The target is a DUF6817 domain-containing protein from Gammaproteobacteria.

Target sequence: MLETDMRFEALEALGAGEFDHLNGSLISHLTGTFKMLKTWDAADYVCDAGLFHAAYGTAGFDDKMVSLSQRAKIAEVIGKEAEVLVYLYCSCDRDYVFDRTIGKAPIAFKDRFTNECFVLDEKQARDFCELTLANEFELFLTSDAFVAKYGAELYDLFENIQHYLTDTGVKAYQAFYAKAPELTQ

Starting minibinder: SEAAQKARIAVGRMFIQAAKAAKGDPGEQAIALGFTLFMLIGNPNFPEEDLDNLQSVVNDIEEDIKGDNSKDVRLLKYMVKALKKLIKEIKAER

This is the structural model for those sequences.
Amino acid sequence: MLETDMRFEALEALGAGEFDHLNGSLISHLTGTFKMLKTWDAADYVCDAGLFHAAYGTAGFDDKMVSLSQRAKIAEVIGKEAEVLVYLYCSCDRDYVFDRTIGKAPIAFKDRFTNECFVLDEKQARDFCELTLANEFELFLTSDAFVAKYGAELYDLFENIQHYLTDTGVKAYQAFYAKAPELTQ
Amino acid sequence: SEAAQKARIAVGRMFIQAAKAAKGDPGEQAIALGFTLFMLIGNPNFPEEDLDNLQSVVNDIEEDIKGDNSKDVRLLKYMVKALKKLIKEIKAER
Repeated sequence: MLETDMRFEALEALGAGEFDHLNGSLISHLTGTFKMLKTWDAADYVCDAGLFHAAYGTAGFDDKMVSLSQRAKIAEVIGKEAEVLVYLYCSCDRDYVFDRTIGKAPIAFKDRFTNECFVLDEKQARDFCELTLANEFELFLTSDAFVAKYGAELYDLFENIQHYLTDTGVKAYQAFYAKAPELTQ
Repeated sequence: SEAAQKARIAVGRMFIQAAKAAKGDPGEQAIALGFTLFMLIGNPNFPEEDLDNLQSVVNDIEEDIKGDNSKDVRLLKYMVKALKKLIKEIKAER
């Protein structure tokens, strides 16, 4: 297991602007998302997408790390199916999708890179929601402040997308909230 | 910028060492090599000495997993193949 200890903390201490994006906390989060999906017996391409889900720029990455022009190289590493899911996840306009279209089905999606709007098909919806759960739940396991601030909102989200989730993923978040019933009210 | 490129090289060096240190753990090796890939993409100035070190690490890993067709080494095999190709491409442009 790659540790977030001294090796990755040393990377963070280098302090170069672009390397703040790859600090130990980010690397640990990406690794944890991958391992969580493995624990849930997610398909290999979903697990691989979990490891790489920030490749094309979350708020912490800029064009100098990995640009959209490098998609073919990423696909060579993780396979085309995993790369397509990474792109879908990175392209999510969160305000459009999570604040406006959270519902049972279908999920209306907006690609922030192209501004195209479309409806996720069944496979896309299941893969996107499984990755979303793994991403958010990894933060639950590593940040009490995150749980305190977002736990109730995320319960509502997970309940709304539950029909897209695997039984293992559903059991995982329900077990968490069973121990914190105040967040479900 | 030149400072950002130096930082990418330094991070790349650390992940190359992490992949070497994770010998016997294909999952950790694949993770470290994946981050090494991020540092190399689009970096034509990555030092020759570090590319040679990476090639050596990748070759050792390839030999360690030779003939292993288990699910445990699946991603590591992809990383090895991709990095060998990327190193060759970078050196060919020099």

All structures and binding outcomes here are computed predictions, with no laboratory measurements behind them.

## Variant 1: position 41

What happens with the change Ile41 to Leu in binder helix 2?

Result: Predicted binding is essentially unchanged. Ile41 rests against target Gln70, while Leu also reaches target Val66 and Lys73. The two side chains are hydrophobic and equal in size, which may make them interchangeable here. The starting design remains the baseline.

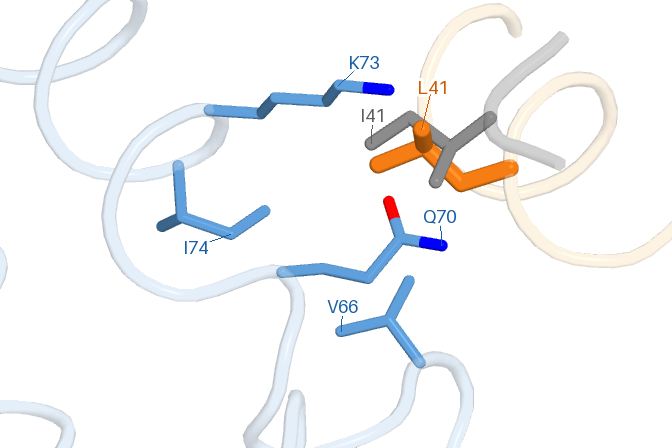
Ile41 to Leu beside target Val66, Gln70 and Lys73, with the old side chain gray, the new one orange and target residues blue. The close-ups each come from a single predicted structure, whose polar contacts are dashed; some don't hold up in repeat predictions, and the text doesn't count them.

## Variant 2: positions 11 and 25

How does the binder respond to Val11 to Ala in helix 1, paired with Asp25 to Ser in a loop?

Result: Predicted affinity stays about level, and neither change is kept. Ala11 gives up valine's contacts with target Leu11 and Phe19, and binder Lys71 loses its salt bridge to target Asp44. Position 25 has no stable target contact either way. The valine's contacts seem to contribute little.

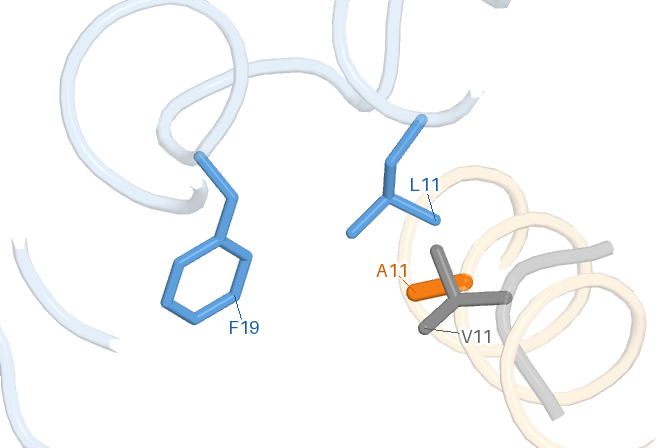
Binder Val11 to Ala near target Leu11 and Phe19.

## Variant 3: position 41

What does the polar substitution Ile41 to Gln do?

Result: Predicted binding is reduced, so Ile41 stays. Isoleucine touches target Gln70, but the variant cannot be reliably placed on the target. Since Leu is tolerated, this position probably prefers a hydrophobic side chain to an amide that needs hydrogen-bond partners.

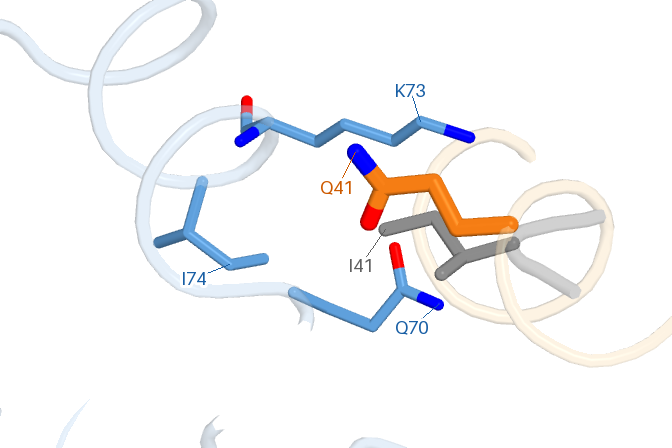
Ile41 to Gln, overlaid on the baseline pose, with target Gln70, Lys73 and Ile74.

## Variant 4: position 11

What follows from lengthening binder Val11 to Met?

Result: Predicted binding is about the same, and the baseline stands. Methionine keeps contact with target Leu11 but not Phe19, and the bridge from binder Lys71 to target Asp44 disappears. Extra hydrophobic bulk appears to offer nothing here.

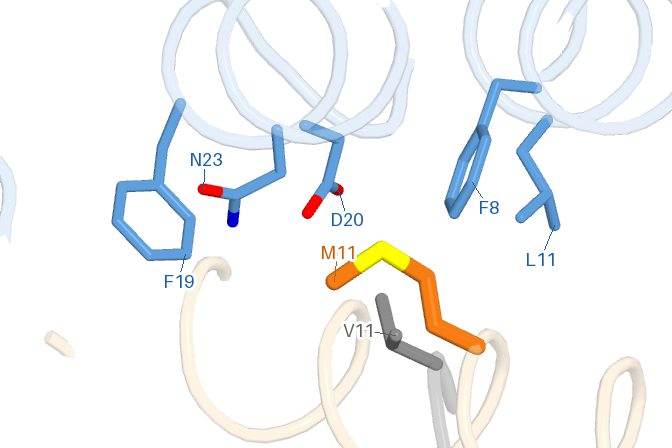
Binder Val11 to Met among target Phe8, Leu11, Phe19, Asp20 and Asn23.

## Variant 5: positions 38 and 75

How does the binder fare with Phe38 to Trp in helix 2 and Leu75 to Arg in helix 4?

Result: Predicted affinity decreases, and both changes are dropped. In the baseline, Phe38 sits against target Phe52, Ala55 and Val66, and Leu75 against target Phe34. The variant yields no dependable pose. Tryptophan may crowd its site, or arginine may bring charge to a hydrophobic contact, but their effects cannot be separated.

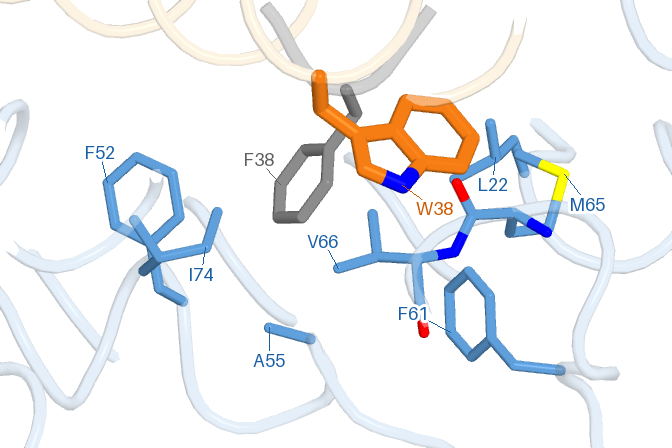
Phe38 to Trp, overlaid on the baseline pose, with target residues including Phe52, Ala55 and Val66.

## Variant 6: position 11

What is the effect of changing binder Val11 to Gln?

Result: Predicted binding is improved, making this the new baseline. Where valine lies against target Leu11 and Phe19, glutamine only grazes target Leu22, Asn23 and Ile27. Binder Met79 also loses contact with target Phe52. An amide may suit the nearby target loop better than the nonpolar Val, Ala or Met, though these faint contacts do not establish the reason.

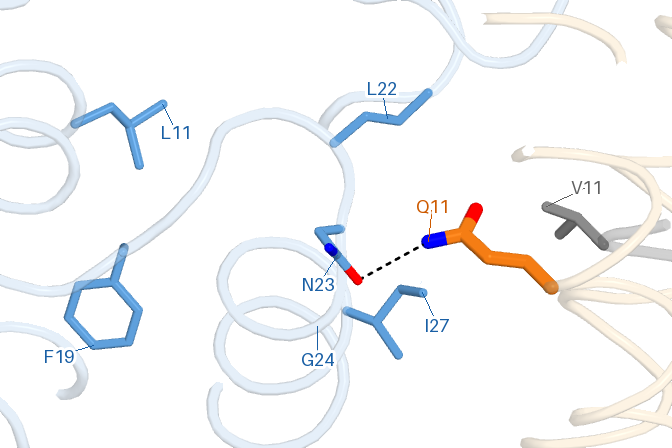
Binder Val11 to Gln with target Leu11, Phe19, Leu22, Asn23 and Ile27.

## Variant 7: position 89

What comes of Glu89 to Tyr in binder helix 4?

Result: Predicted affinity decreases sharply, so Glu89 is retained. Glutamate only brushes target Lys73, yet the tyrosine variant has no reliable placement. Trading a negative charge for a bulky ring near that lysine may be unfavorable, but so light a contact does not explain so large a drop.

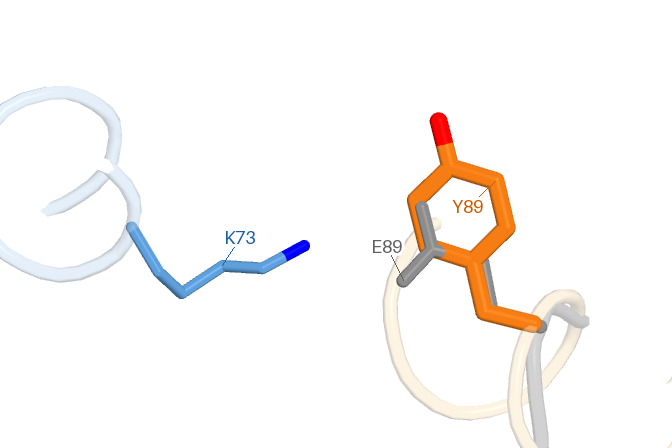
Glu89 to Tyr, overlaid on the baseline pose, beside target Lys73.

## Variant 8: position 74

How does Arg74 to Lys in binder helix 4 compare with the baseline?

Result: Predicted binding is reduced, and Arg74 stays. Arginine forms salt bridges with target Asp44 and Asp48, whereas the lysine variant's pose is uncertain. Positive charge alone seems insufficient: arginine's broad guanidinium group can probably span the carboxylates more readily than lysine's amine.

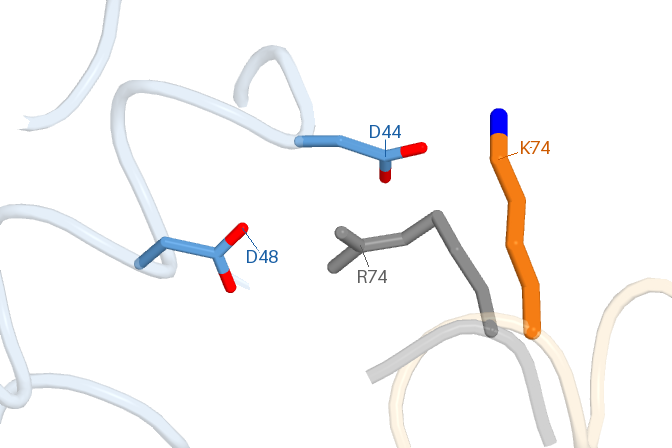
Arg74 to Lys with target Asp44 and Asp48.

## Variant 9: position 79

What does Met79 to Leu do in binder helix 4?

Result: Predicted affinity increases, and Leu79 joins the baseline. Both residues contact target Val77, though the branched, less flexible leucine may fit more snugly. Elsewhere, binder Ala4 now meets target Asp20, and binder Ala7 and Gln11 meet target His21. Binder Phe35 and Phe38 lose target Met65 and Ile74, respectively, so the benefit may not be purely local.

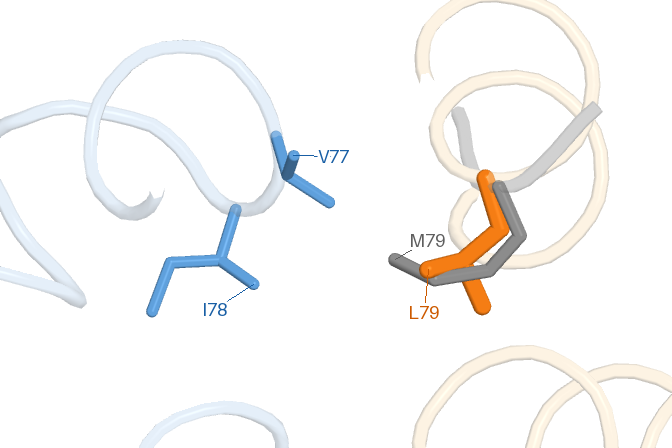
Met79 to Leu beside target Val77 and Ile78.

## Variant 10: position 38

What happens on changing binder Phe38 to Met?

Result: The change improves predicted binding and is carried forward. Methionine keeps the ring's contacts with target Phe52, Ala55 and Met65, but not Val66. The recent helix 1 contacts with target Asp20 and His21 also vanish. These losses do not explain the gain; a slimmer, flexible side chain may simply settle better into this hydrophobic patch.

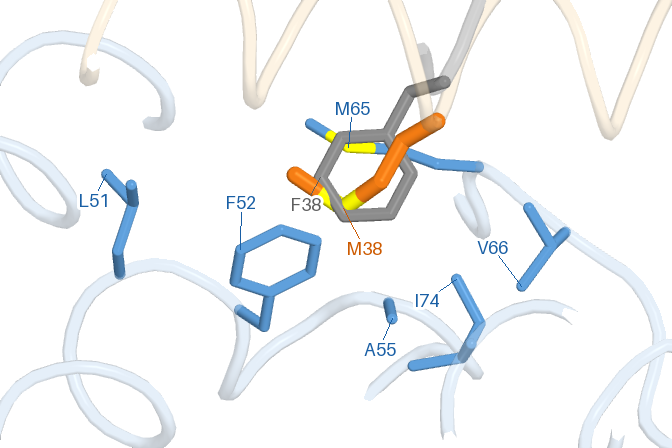
Phe38 to Met among target Phe52, Ala55, Met65 and Val66.

## Variant 11: position 41

How does binder Ile41 to Leu behave in the current baseline?

Result: Predicted binding is effectively unchanged, so the baseline keeps Ile41. Isoleucine by now touches target Val66, Gln70 and Lys73. Leucine adds target Ile74 and a backbone hydrogen bond to Gln70, while binder Glu89 gains a salt bridge to target Lys73. Added contacts need not raise predicted affinity.

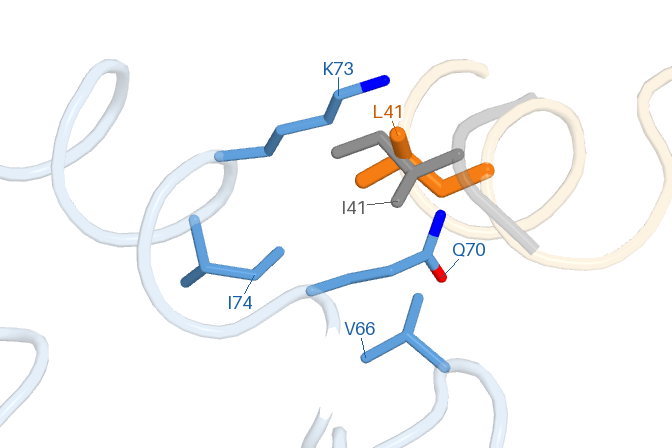
Ile41 to Leu with target Val66, Gln70, Lys73 and Ile74.

## Variant 12: positions 37 and 78

What is the joint effect of Leu37 to Phe in binder helix 2 and Tyr78 to Ala in helix 4?

Result: Predicted affinity increases, and both changes enter the baseline. Leu37 contacts only target Val77, while Phe also covers Lys73 and Ile74. Ala78 sits against Val77, which tyrosine merely skims, and binder Ala82 loses that contact. Binder Met38 gains target Val66, and binder Glu89 bridges to Lys73. Removing one ring may make room for the other, but neither change is tested alone.

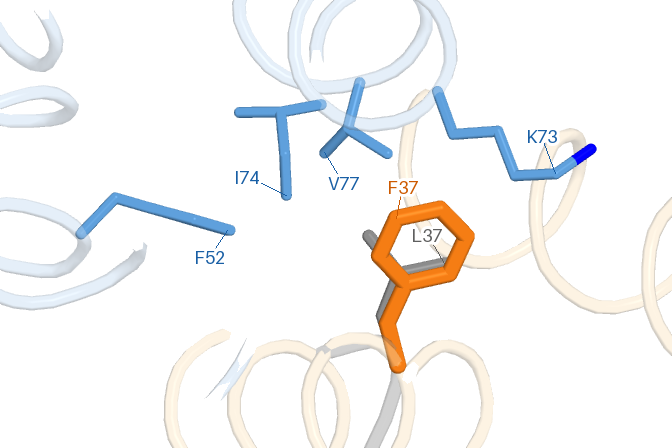
Leu37 to Phe with target Phe52, Lys73, Ile74 and Val77.

## Variant 13: position 89

What follows from shortening binder Glu89 to Ser?

Result: Predicted affinity holds roughly steady, and Glu89 remains. Serine forfeits the salt bridge to target Lys73 and finds no lasting partner. The bridge therefore looks dispensable, suggesting that tyrosine's earlier penalty involves more than lost charge, although the baselines differ.

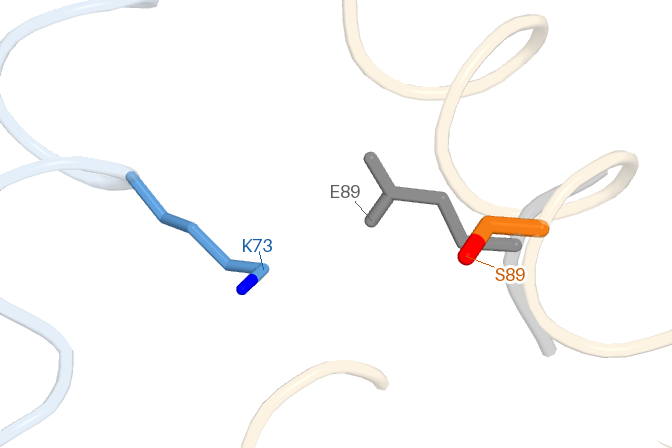
Glu89 to Ser beside target Lys73.

## Variant 14: positions 15 and 41

How does the binder respond to Phe15 to Leu in helix 1, combined with Ile41 to Leu?

Result: Predicted binding is improved, and the pair is kept. Phe15 leans on target Leu22 and Ile27, whereas Leu15 has no persistent target contact. Leu41 adds target Ile74 to isoleucine's contacts. Meanwhile, binder Phe37 loses target Lys73 and Ile74, and binder Met38 loses target Val66. Ile41 to Leu alone is neutral in earlier baselines, which hints at a role for position 15 or the combination, but the contacts leave the cause open.

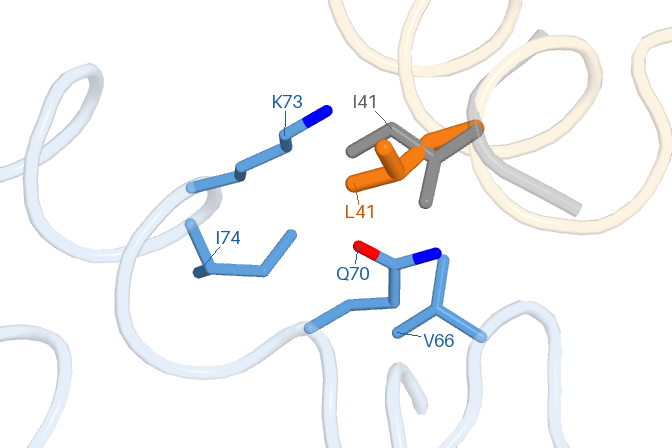
Ile41 to Leu among target Val66, Gln70, Lys73 and Ile74.

## Variant 15: position 30

What does Ala30 to Trp do in binder helix 2?

Result: Predicted binding is greatly reduced, and the change is discarded. Alanine scarcely reaches target Leu51, while tryptophan contacts target Phe34, Asp48, Leu51 and Phe52, and the binder shifts. Binder Leu15 gains target Ile27, and binder Phe37 regains target Lys73 and Ile74. However, binder Ala7 leaves target His21, Gln11 loses a hydrogen bond to the target's Leu22 backbone, and Arg74 no longer nestles against target Asp44. The large ring probably wedges the binder out of its preferred position.

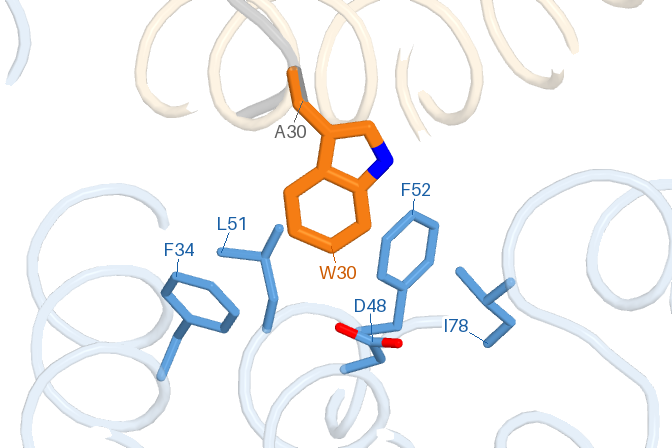
Ala30 to Trp, with the old binder overlaid on the new pose, near target Phe34, Asp48, Leu51 and Phe52.

## What the predictions favor

Variant 14 is the best design overall, with predicted binding far better than the start. It carries Val11 to Gln, Phe15 to Leu, Leu37 to Phe, Phe38 to Met, Ile41 to Leu, Tyr78 to Ala and Met79 to Leu.

Final sequence: SEAAQKARIAQGRMLIQAAKAAKGDPGEQAIALGFTFMMLLGNPNFPEEDLDNLQSVVNDIEEDIKGDNSKDVRLLKALVKALKKLIKEIKAER

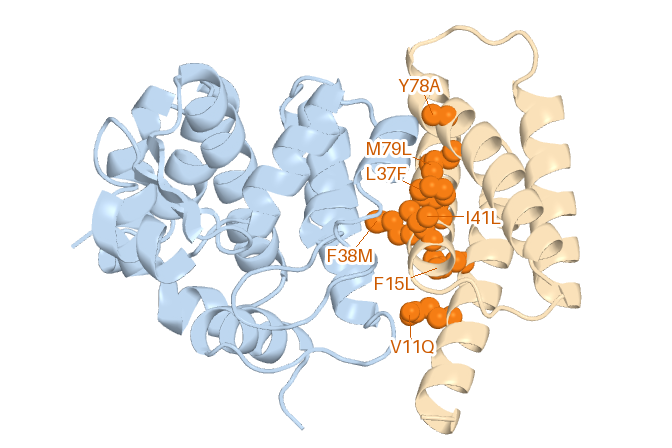
The final complex, with the target pale blue, the binder pale orange and side chains that differ from the start as orange spheres.

The predictions favor a hydrophobic face on binder helix 2. Its Ile31 and Phe35 cover the target surface around Ile27, Phe34 and Leu51. At position 38, flexible Met is preferred to Phe against target Phe52, Ala55 and Met65, while position 41 accepts Ile or Leu. Binder Phe37, Ala78 and Leu79 gather around target Val77.

Polar side chains are favored at specific sites: binder Gln11 beside the target's Leu22 backbone, and binder Arg74 bridging target Asp44 and Asp48. Salt bridges from binder Glu28, Lys71 and Lys85 are also modelled, though these positions are never varied.

On the binder, the predictions argue against Trp at 30, Gln at 41, Lys at 74, Tyr at 89, and Trp38 paired with Arg75. They favor side chains that fit the available space over those that simply touch more of the target.